# Shaping a nanobody to an ArsR-type helix-turn-helix domain

An arginine stands out on one strand of the target, an HTH ArsR-type domain-containing protein from Alphaproteobacteria, and the starting nanobody meets it with aspartates from both CDR2 and CDR3. All structures and outcomes here are computed, so every statement about binding is a prediction, not a measurement.

Target: MQKLFKALASEPRRRILSYLAAEPLTVGEIADNFEMTLPSISRHLALLKEAGLVREQKRGQYVLYSLAKERLADQLYEFLAPFCPDAQRITDERGRKGGRSKARALN

Starting nanobody: QVQLVESGGGLVQVGGSLRLSCVVSGSISNSDIFGWYRQAPGKRREMVADILYLGRTYYAGSVKGRFTISRDNAKKTSYLQMNNVKPEDTGVYYCRLDDDGEYWGQGTQVTVSS

Folding the sequences together gives this model.
């Protein structure tokens, strides 16, 4: 959870996530939307990957980045559960309170 | 079960054209990626083209401008249009699907003759 909020605290990282929400992109395609160097964009992507918010796939001579939507939803549900009756009810229906990934329970 | 079946391979003359098809059976998401890879004898399998669910494409430099990947989401099918083929395009062509996992077809042979 702390890695999630640290990652989201950065405006460039939030913008990167908004671009990836539409479709997967390469580092170069992401960088086209910034006045930042490719190494700087790559560092932001590494921090987003460490937080579990993006995935990377090596595809031949390029790397494709995508939003890890299910992990983001899982982390937000875990955070919101104690503050929301509907989120707490969903957690209770899953039968687990441990804060672990519950992708099956969300289905 | 997700299964991929390639078709359309065969013999083609240098400079000619060939169209490969890949049909997916089973349940897939609306965020999958179709790809085409190829393997020549004695060489490693290499990426040829990718197409994302919304239609964005990527190509290997060796085929850019000659090959076109497309998809029909309603038919769960990917196509590879191979134009102006060269001897180095000879190999087994594999359909790839990236969804909740990585899936491969069994491959279809393309042979470019003299």
């Amino acid at each position: 959870m702390q890695k999630l909020f640290k990652a989201l605290a950065s405006e460039p990282r939030r913008r990167i996530l908004s671009y990836l929400a539409a479709e997967p992109l390469t580092v170069g395609e992401i960088a086209d939307n910034f006045e930042m160097t490719l190494p700087s964009i790559s560092r932001h992507l590494a921090l987003l990957k460490e937080a579990g918010l993006v995935r990377e796939q090596k595809r031949g001579q390029y790397v494709l980045y995508s939003l890890a939507k299910e992990r983001l939803a899982d982390q937000l549900y875990e955070f919101l559960a104690p503050f929301c009756p509907d989120a707490q009810r969903i957690t209770d229906e899953r039968g687990r309170k441990g804060g672990r990934s519950k992708a099956r329970a969300l289905n | 079960q997700v299964q991929l079946v390639e078709s359309g391979g065969g013999l083609v003359q240098v400079g000619g054209s060939l169209r490969l098809s890949c049909v997916v059976s089973g349940s897939i998401s609306n965020s999958d990626i179709f790809g085409w890879y190829r393997q020549a004898p004695g060489k490693r399998r290499e990426m040829v083209a990718d197409i994302l669910y919304l239609g964005r494409t990527y190509y290997a430099g060796s085929v850019k401008g000659r090959f076109t990947i497309s998809r029909d989401n309603a038919k769960k099918t990917s196509y590879l249009q191979m134009n102006n083929v060269k001897p180095e395009d000879t190999g087994v062509y594999y359909c790839r699907l990236d969804d909740d996992g990585e899936y491969w077809g069994q491959g279809t042979q393309v042979t470019v003759s003299s």

Numbering runs sequentially along each chain, with no antibody scheme. The arginine is target R59, salt-bridged to binder D50 and D98. Nearby, binder R56 pairs with target E23 and E29, while binder Y58 lies against target Y62. All substitutions are in the binder, and each mutant is built on and compared with the current lead, initially this starting design.

## F34W and Y58M

F34 in CDR1 makes no consistent target contact. Y58 in CDR2 rests on target T26, E29, Y62 and L64 and hydrogen-bonds to E29.

The mutant is a predicted loss, with no reliable binding pose. Methionine offers neither a ring nor a hydroxyl, which may explain it, though the larger W34 could also disturb the nanobody.

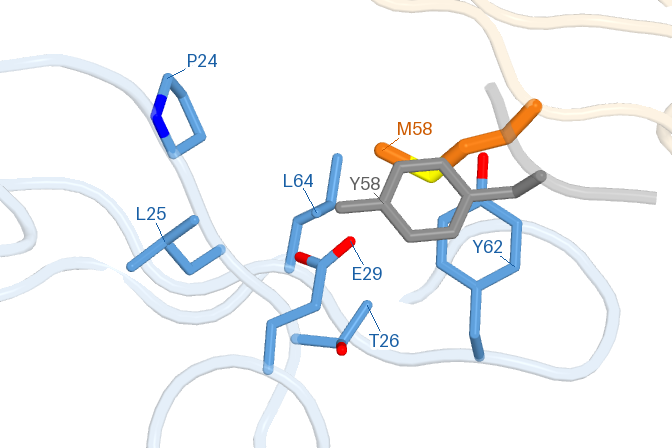
Binder Y58M near target T26, E29, Y62 and L64, with the old side chain gray, the new one orange and target residues blue, as in all close-ups. The close-ups each come from a single predicted structure, whose polar contacts are dashed; some don't hold up in repeat predictions, and the text doesn't count them.

## G35M and L52T

G35 in CDR1 only grazes target R59, and L52 in CDR2 sits against target P24.

A predicted loss follows, and the complex cannot be placed with confidence. Threonine presents less nonpolar surface to the proline, while methionine adds bulk where there was no side chain. Either could be responsible.

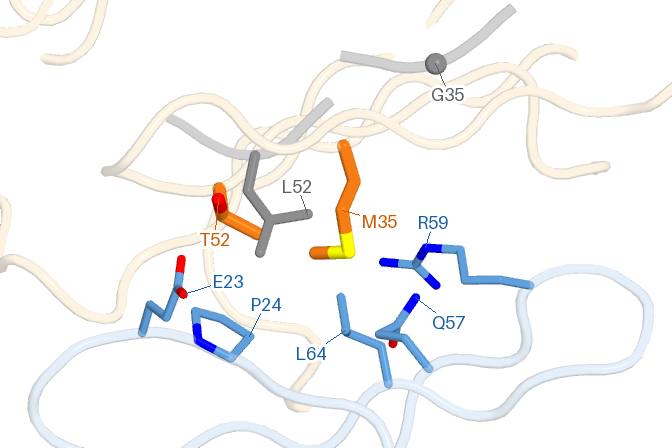
Binder L52T and G35M with target P24, R59 and L64.

## G35Y, Y58W and R96K

Besides G35 at the edge of target R59 and Y58 on the E29 and Y62 patch, this mutant alters R96 in CDR3, whose positive charge lies close to R59.

The outcome is a predicted loss without a dependable pose. Lysine retains the like charge, tryptophan lacks the tyrosine hydroxyl, and Y35 may crowd its neighbours.

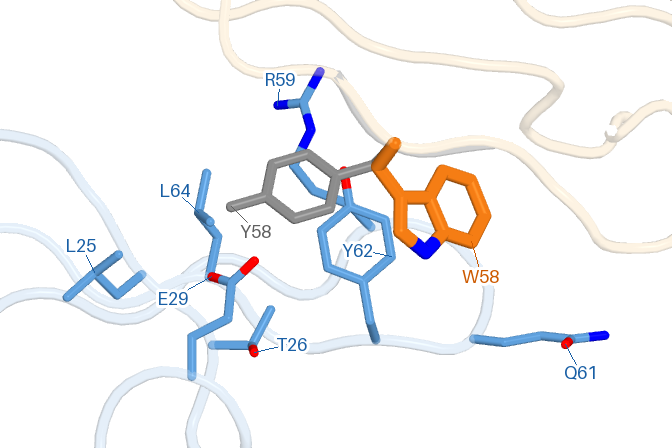
Binder Y58W, laid onto the earlier design's pose, near target E29, R59 and Y62.

## L52P and Y58F

L52 covers target P24, and Y58 combines ring packing with its hydrogen bond to target E29.

Together the substitutions give a predicted loss and an uncertain pose. Phenylalanine removes only the hydroxyl, so it is tempting to blame the missing bond, but proline could just as well distort the CDR2 backbone.

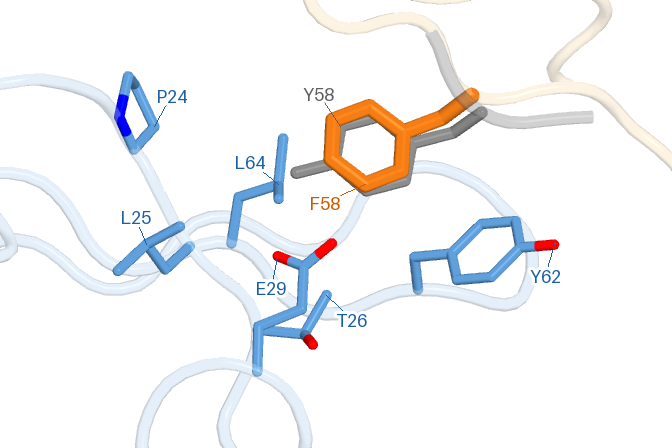
Binder Y58F beside target T26, E29, Y62 and L64.

## I33L, F34L and Y58L

I33 in CDR1 brushes target Q57, R59 and L64, F34 has no regular partner, and Y58 contacts the patch around target E29 and Y62.

This is a predicted loss, with no trustworthy pose to inspect. Leucine cannot donate a hydrogen bond to E29, although the CDR1 substitutions may contribute too.

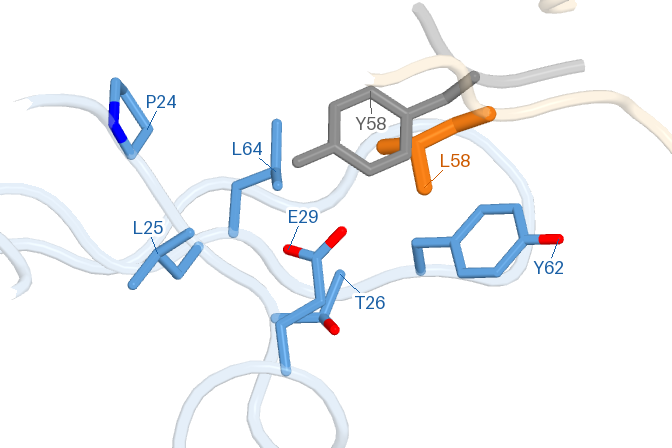
Binder Y58L among target T26, E29, Y62 and L64.

## L54R and R56K

Both positions are in CDR2. L54 skims target A22 and E23, while R56 lies against target E23 and E29 and forms salt bridges with them.

The pair brings a predicted gain and becomes the current lead. R54 hydrogen-bonds to the backbone of target A22, and K56 keeps the salt bridge to E29. A long, positive side chain plausibly suits this acidic edge better than leucine, but neither substitution is tested alone.

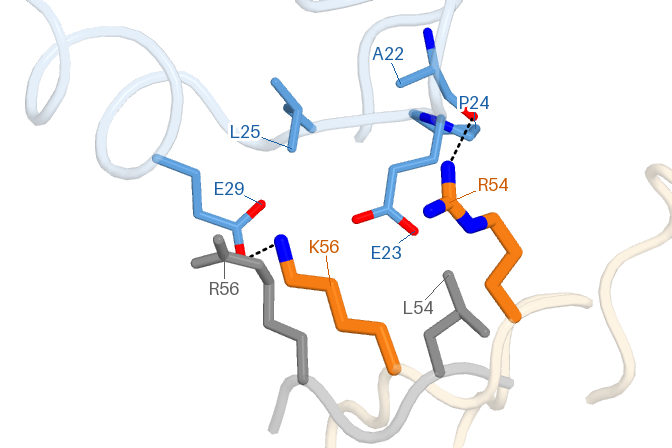
Binder R56K and L54R facing target A22, E23 and E29.

## S29Y, D99F and G101Y

S29 in CDR1 and D99 and G101 in CDR3 have no steady contact with the target.

Making them aromatic yields a predicted loss. The pose shifts, F99 only brushes target R55 and Q57, and neither tyrosine finds a partner. Binder D100 now approaches target E70, so the rings may add little packing while the shift brings like charges together.

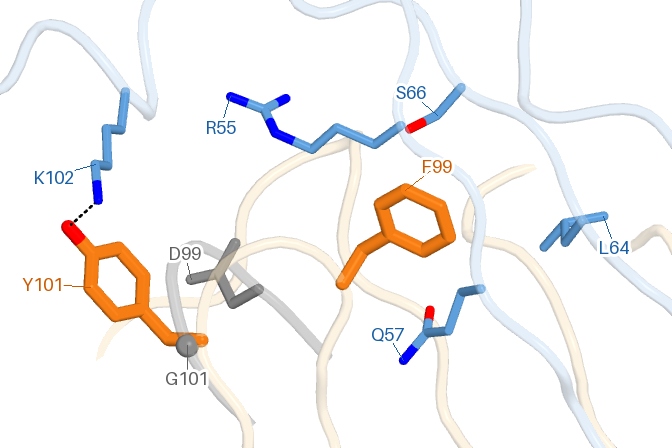
Binder D99F and G101Y near target R55, Q57 and L64, with the old binder laid onto the new pose.

## I28N and D100Y

Neither I28 in CDR1 nor D100 in CDR3 regularly touches the target in the current lead.

Predicted binding is essentially unchanged, and the substitutions are not kept. N28 remains out of contact and Y100 just reaches target E70, consistent with both positions being peripheral in this pose.

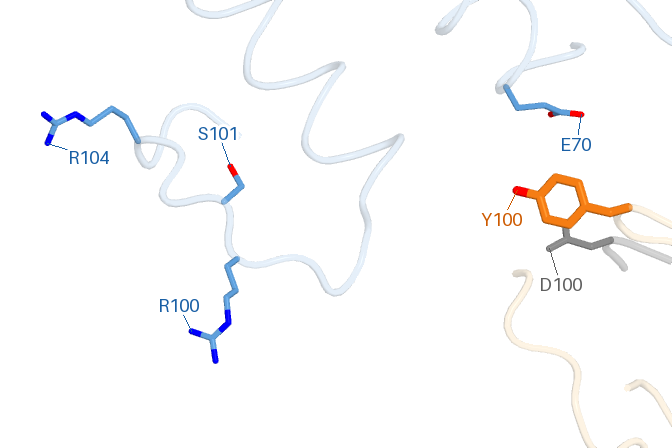
Binder D100Y with target E70, R100 and R104.

## S31T, I33V and L52F

S31 in CDR1 has no lasting contact. I33 lightly touches target P24, Q57, R59 and L64, and L52 now rests on target E23 and P24.

Here the result is a predicted gain, and all three substitutions enter the current lead. T31 sits against target A22 and hydrogen-bonds to K69, while V33 stays marginal. F52 keeps E23 and P24 and extends to L64, its ring plausibly spanning the proline and leucine better.

The pose also shifts. Binder D98 hydrogen-bonds to target Q57, D99 forms a salt bridge with target K69, and D100 bonds to the K69 backbone. In exchange, packing disappears between binder M47 and target Y62, binder D50 and target R59, and binder Y58 and target T26. The gain belongs to the whole combination.

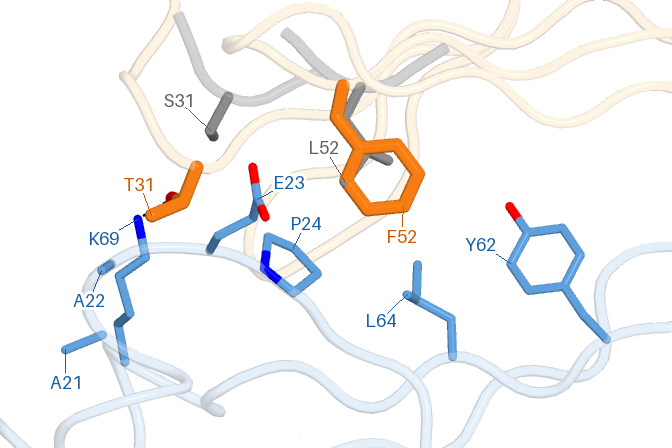
Binder L52F and S31T with target A22, E23, P24, L64 and K69.

## F52G, K56R and E102P

F52 covers target E23, P24 and L64, K56 now pairs with both target E23 and E29, and E102 in CDR3 grazes target Q57.

The predicted loss is large, and no convincing pose remains. Arginine at 56 already made those salt bridges in the starting design, so suspicion falls more on stripping away the ring or constraining CDR3 with proline.

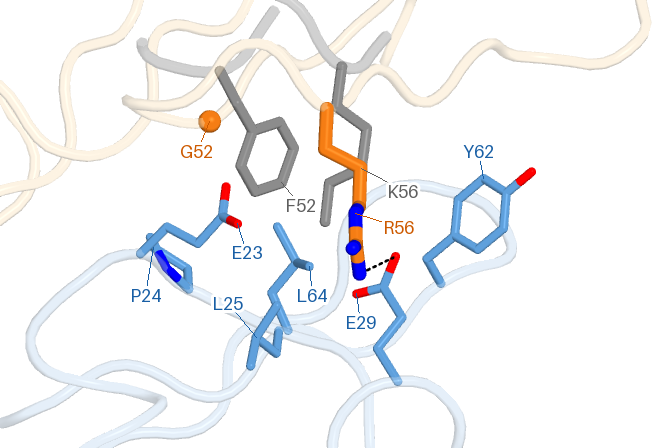
Binder K56R and F52G near target E23, P24, E29 and L64.

## D50N and G101S

D50 in CDR2 forms a salt bridge with target R59 and a hydrogen bond with target Y62. G101 now lies at the fringe of target R55.

These modest substitutions produce a large predicted loss, leaving the pose unresolved. Asparagine keeps roughly the shape of aspartate but not its charge, making the salt bridge the likelier cause, though serine is not ruled out.

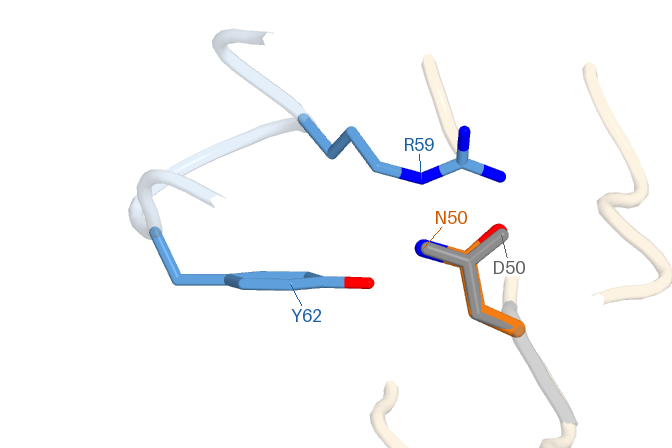
Binder D50N, laid onto the earlier design's pose, beside target R59 and Y62.

## V33I and F52Y

V33 makes glancing contact with target P24, R59 and L64, and F52 lies across target E23, P24 and L64.

A large predicted loss results, with no reliable pose. The added hydroxyl may fit poorly against this mostly nonpolar patch. Alternatively, isoleucine, tolerated earlier beside L52, may crowd an aromatic ring.

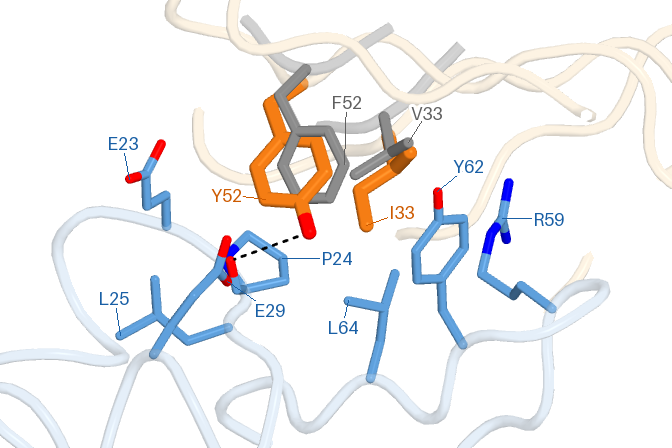
Binder F52Y and V33I with target E23, P24, R59 and L64.

## T31Q and D50I

T31 touches target A22 and hydrogen-bonds to K69, while D50 engages target R59 and Y62.

The mutant suffers a large predicted loss and cannot be confidently positioned. Isoleucine can make neither of the aspartate's polar interactions, and glutamine may be too long to take the threonine's place.

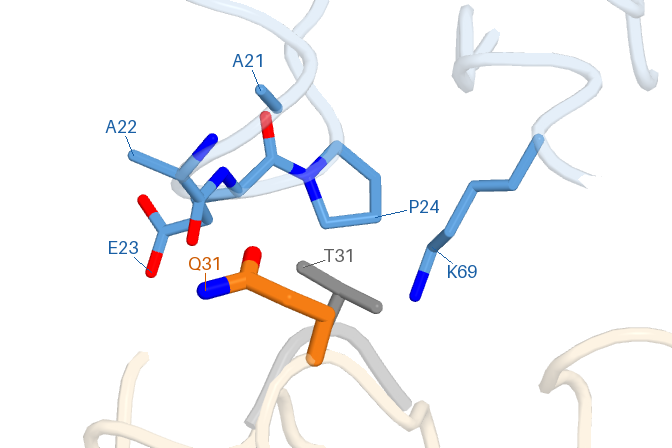
Binder T31Q, laid onto the earlier design's pose, near target A22 and K69.

## G35M, D50E and D99G

G35 borders target R59, D50 bonds to target R59 and Y62, and D99 pairs with target K69.

The prediction is a large loss, with the pose in doubt. Glutamate preserves the charge but lengthens the reach, so geometry may matter at 50. However, G99 also removes a salt bridge, and M35 has already appeared in a weaker-ranked mutant.

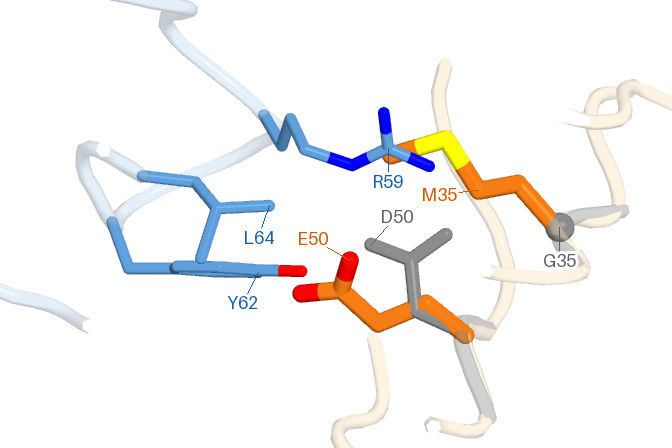
Binder D50E and G35M, laid onto the earlier design's pose, with target R59, Y62 and L64.

## K56Q, Y58R and G101P

K56 forms salt bridges with target E23 and E29, Y58 hydrogen-bonds to E29 and leans on target Y62, and G101 skirts target R55.

This combination gives a large predicted loss and no credible pose. Arginine at 58 apparently cannot compensate for neutralizing 56 and removing the ring, although proline in CDR3 is another possible cause.

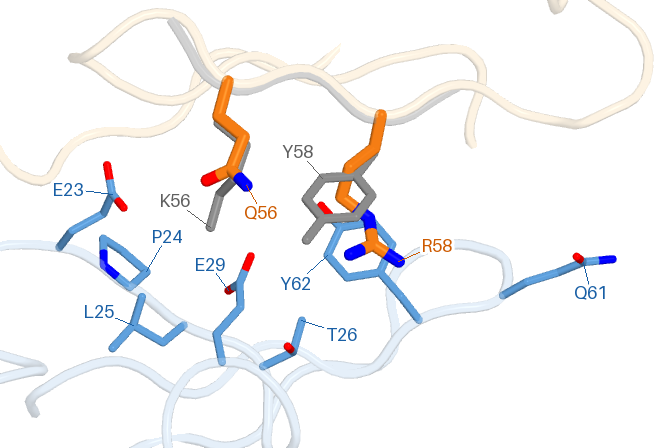
Binder K56Q and Y58R, laid onto the earlier design's pose, near target E23, E29 and Y62.

## I28L and G101Q

I28 has no consistent target contact, and G101 only just meets target R55.

The two deliver a predicted gain and are carried forward. L28 remains out of contact, and Q101 merely grazes target R55 and E70. Elsewhere, binder R96 gains a hydrogen bond to target Q57, and the D99 backbone gains one to target R55. CDR3 may be settling more favorably, but the new side chains' own contacts do not explain the gain.

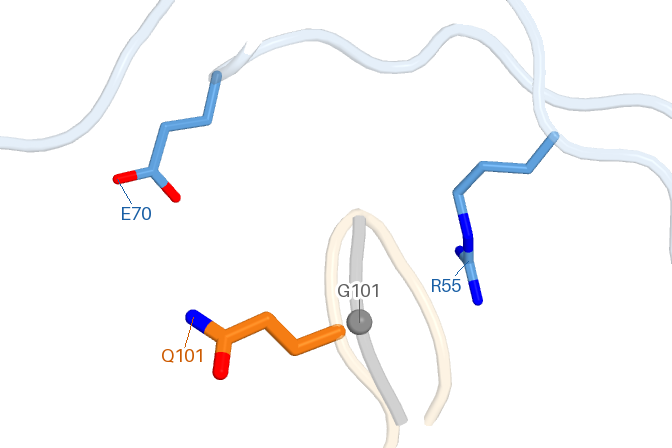
Binder G101Q with target R55 and E70.

## The resulting design

The best design overall carries I28L, S31T, I33V, L52F, L54R, R56K and G101Q. It represents a large predicted gain over the start, with a modelled interface of moderate confidence.

Final nanobody: QVQLVESGGGLVQVGGSLRLSCVVSGSLSNTDVFGWYRQAPGKRREMVADIFYRGKTYYAGSVKGRFTISRDNAKKTSYLQMNNVKPEDTGVYYCRLDDDQEYWGQGTQVTVSS

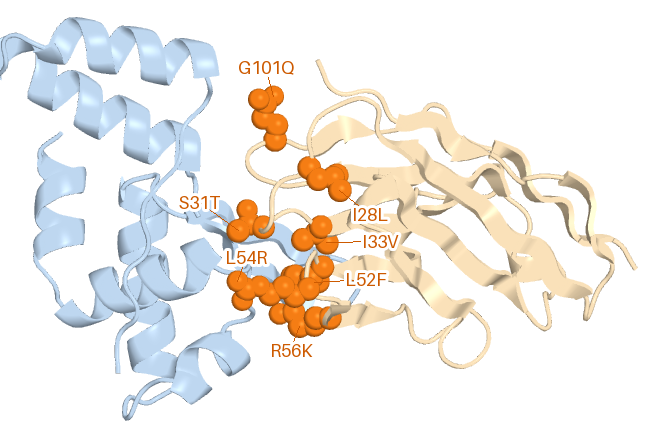
The whole final complex, with the target pale blue, the binder pale orange and side chains that differ from the start as orange spheres.

## What this target wants from a binder

The predictions favor charge matching around a small nonpolar patch. Target R59 takes aspartates at binder 50 and 98, with D50 also bonding to target Y62 and framework M47 packing alongside. Target E23 and E29 take a positive side chain at binder 56, and Y58 supplies a hydroxyl for E29 and a ring for Y62. Phenylalanine is favored at binder 52, over target P24 and L64. Arginine at binder 54 accompanies a predicted gain, though its backbone bond is not a feature of the final interface.

Toward target K69, the models favor small hydroxyl side chains, binder S29 and T31, and the charge of D99. CDR3 adds hydrogen bonds from R96 and D98 to target Q57, from the D99 backbone to target R55, and from D100 to the backbone of target K69 and E70. Like charges persist between binder R96 and target R59, and between binder D100 and target E70.

The predictions argue against replacing binder D50 or Y58, enlarging G35, putting small residues or tyrosine at 52, introducing proline into CDR2 or CDR3, and adding aromatics at 29, 99 and 101 together. Because every mutant combines substitutions, these are inferred preferences, strongest where several different replacements point the same way.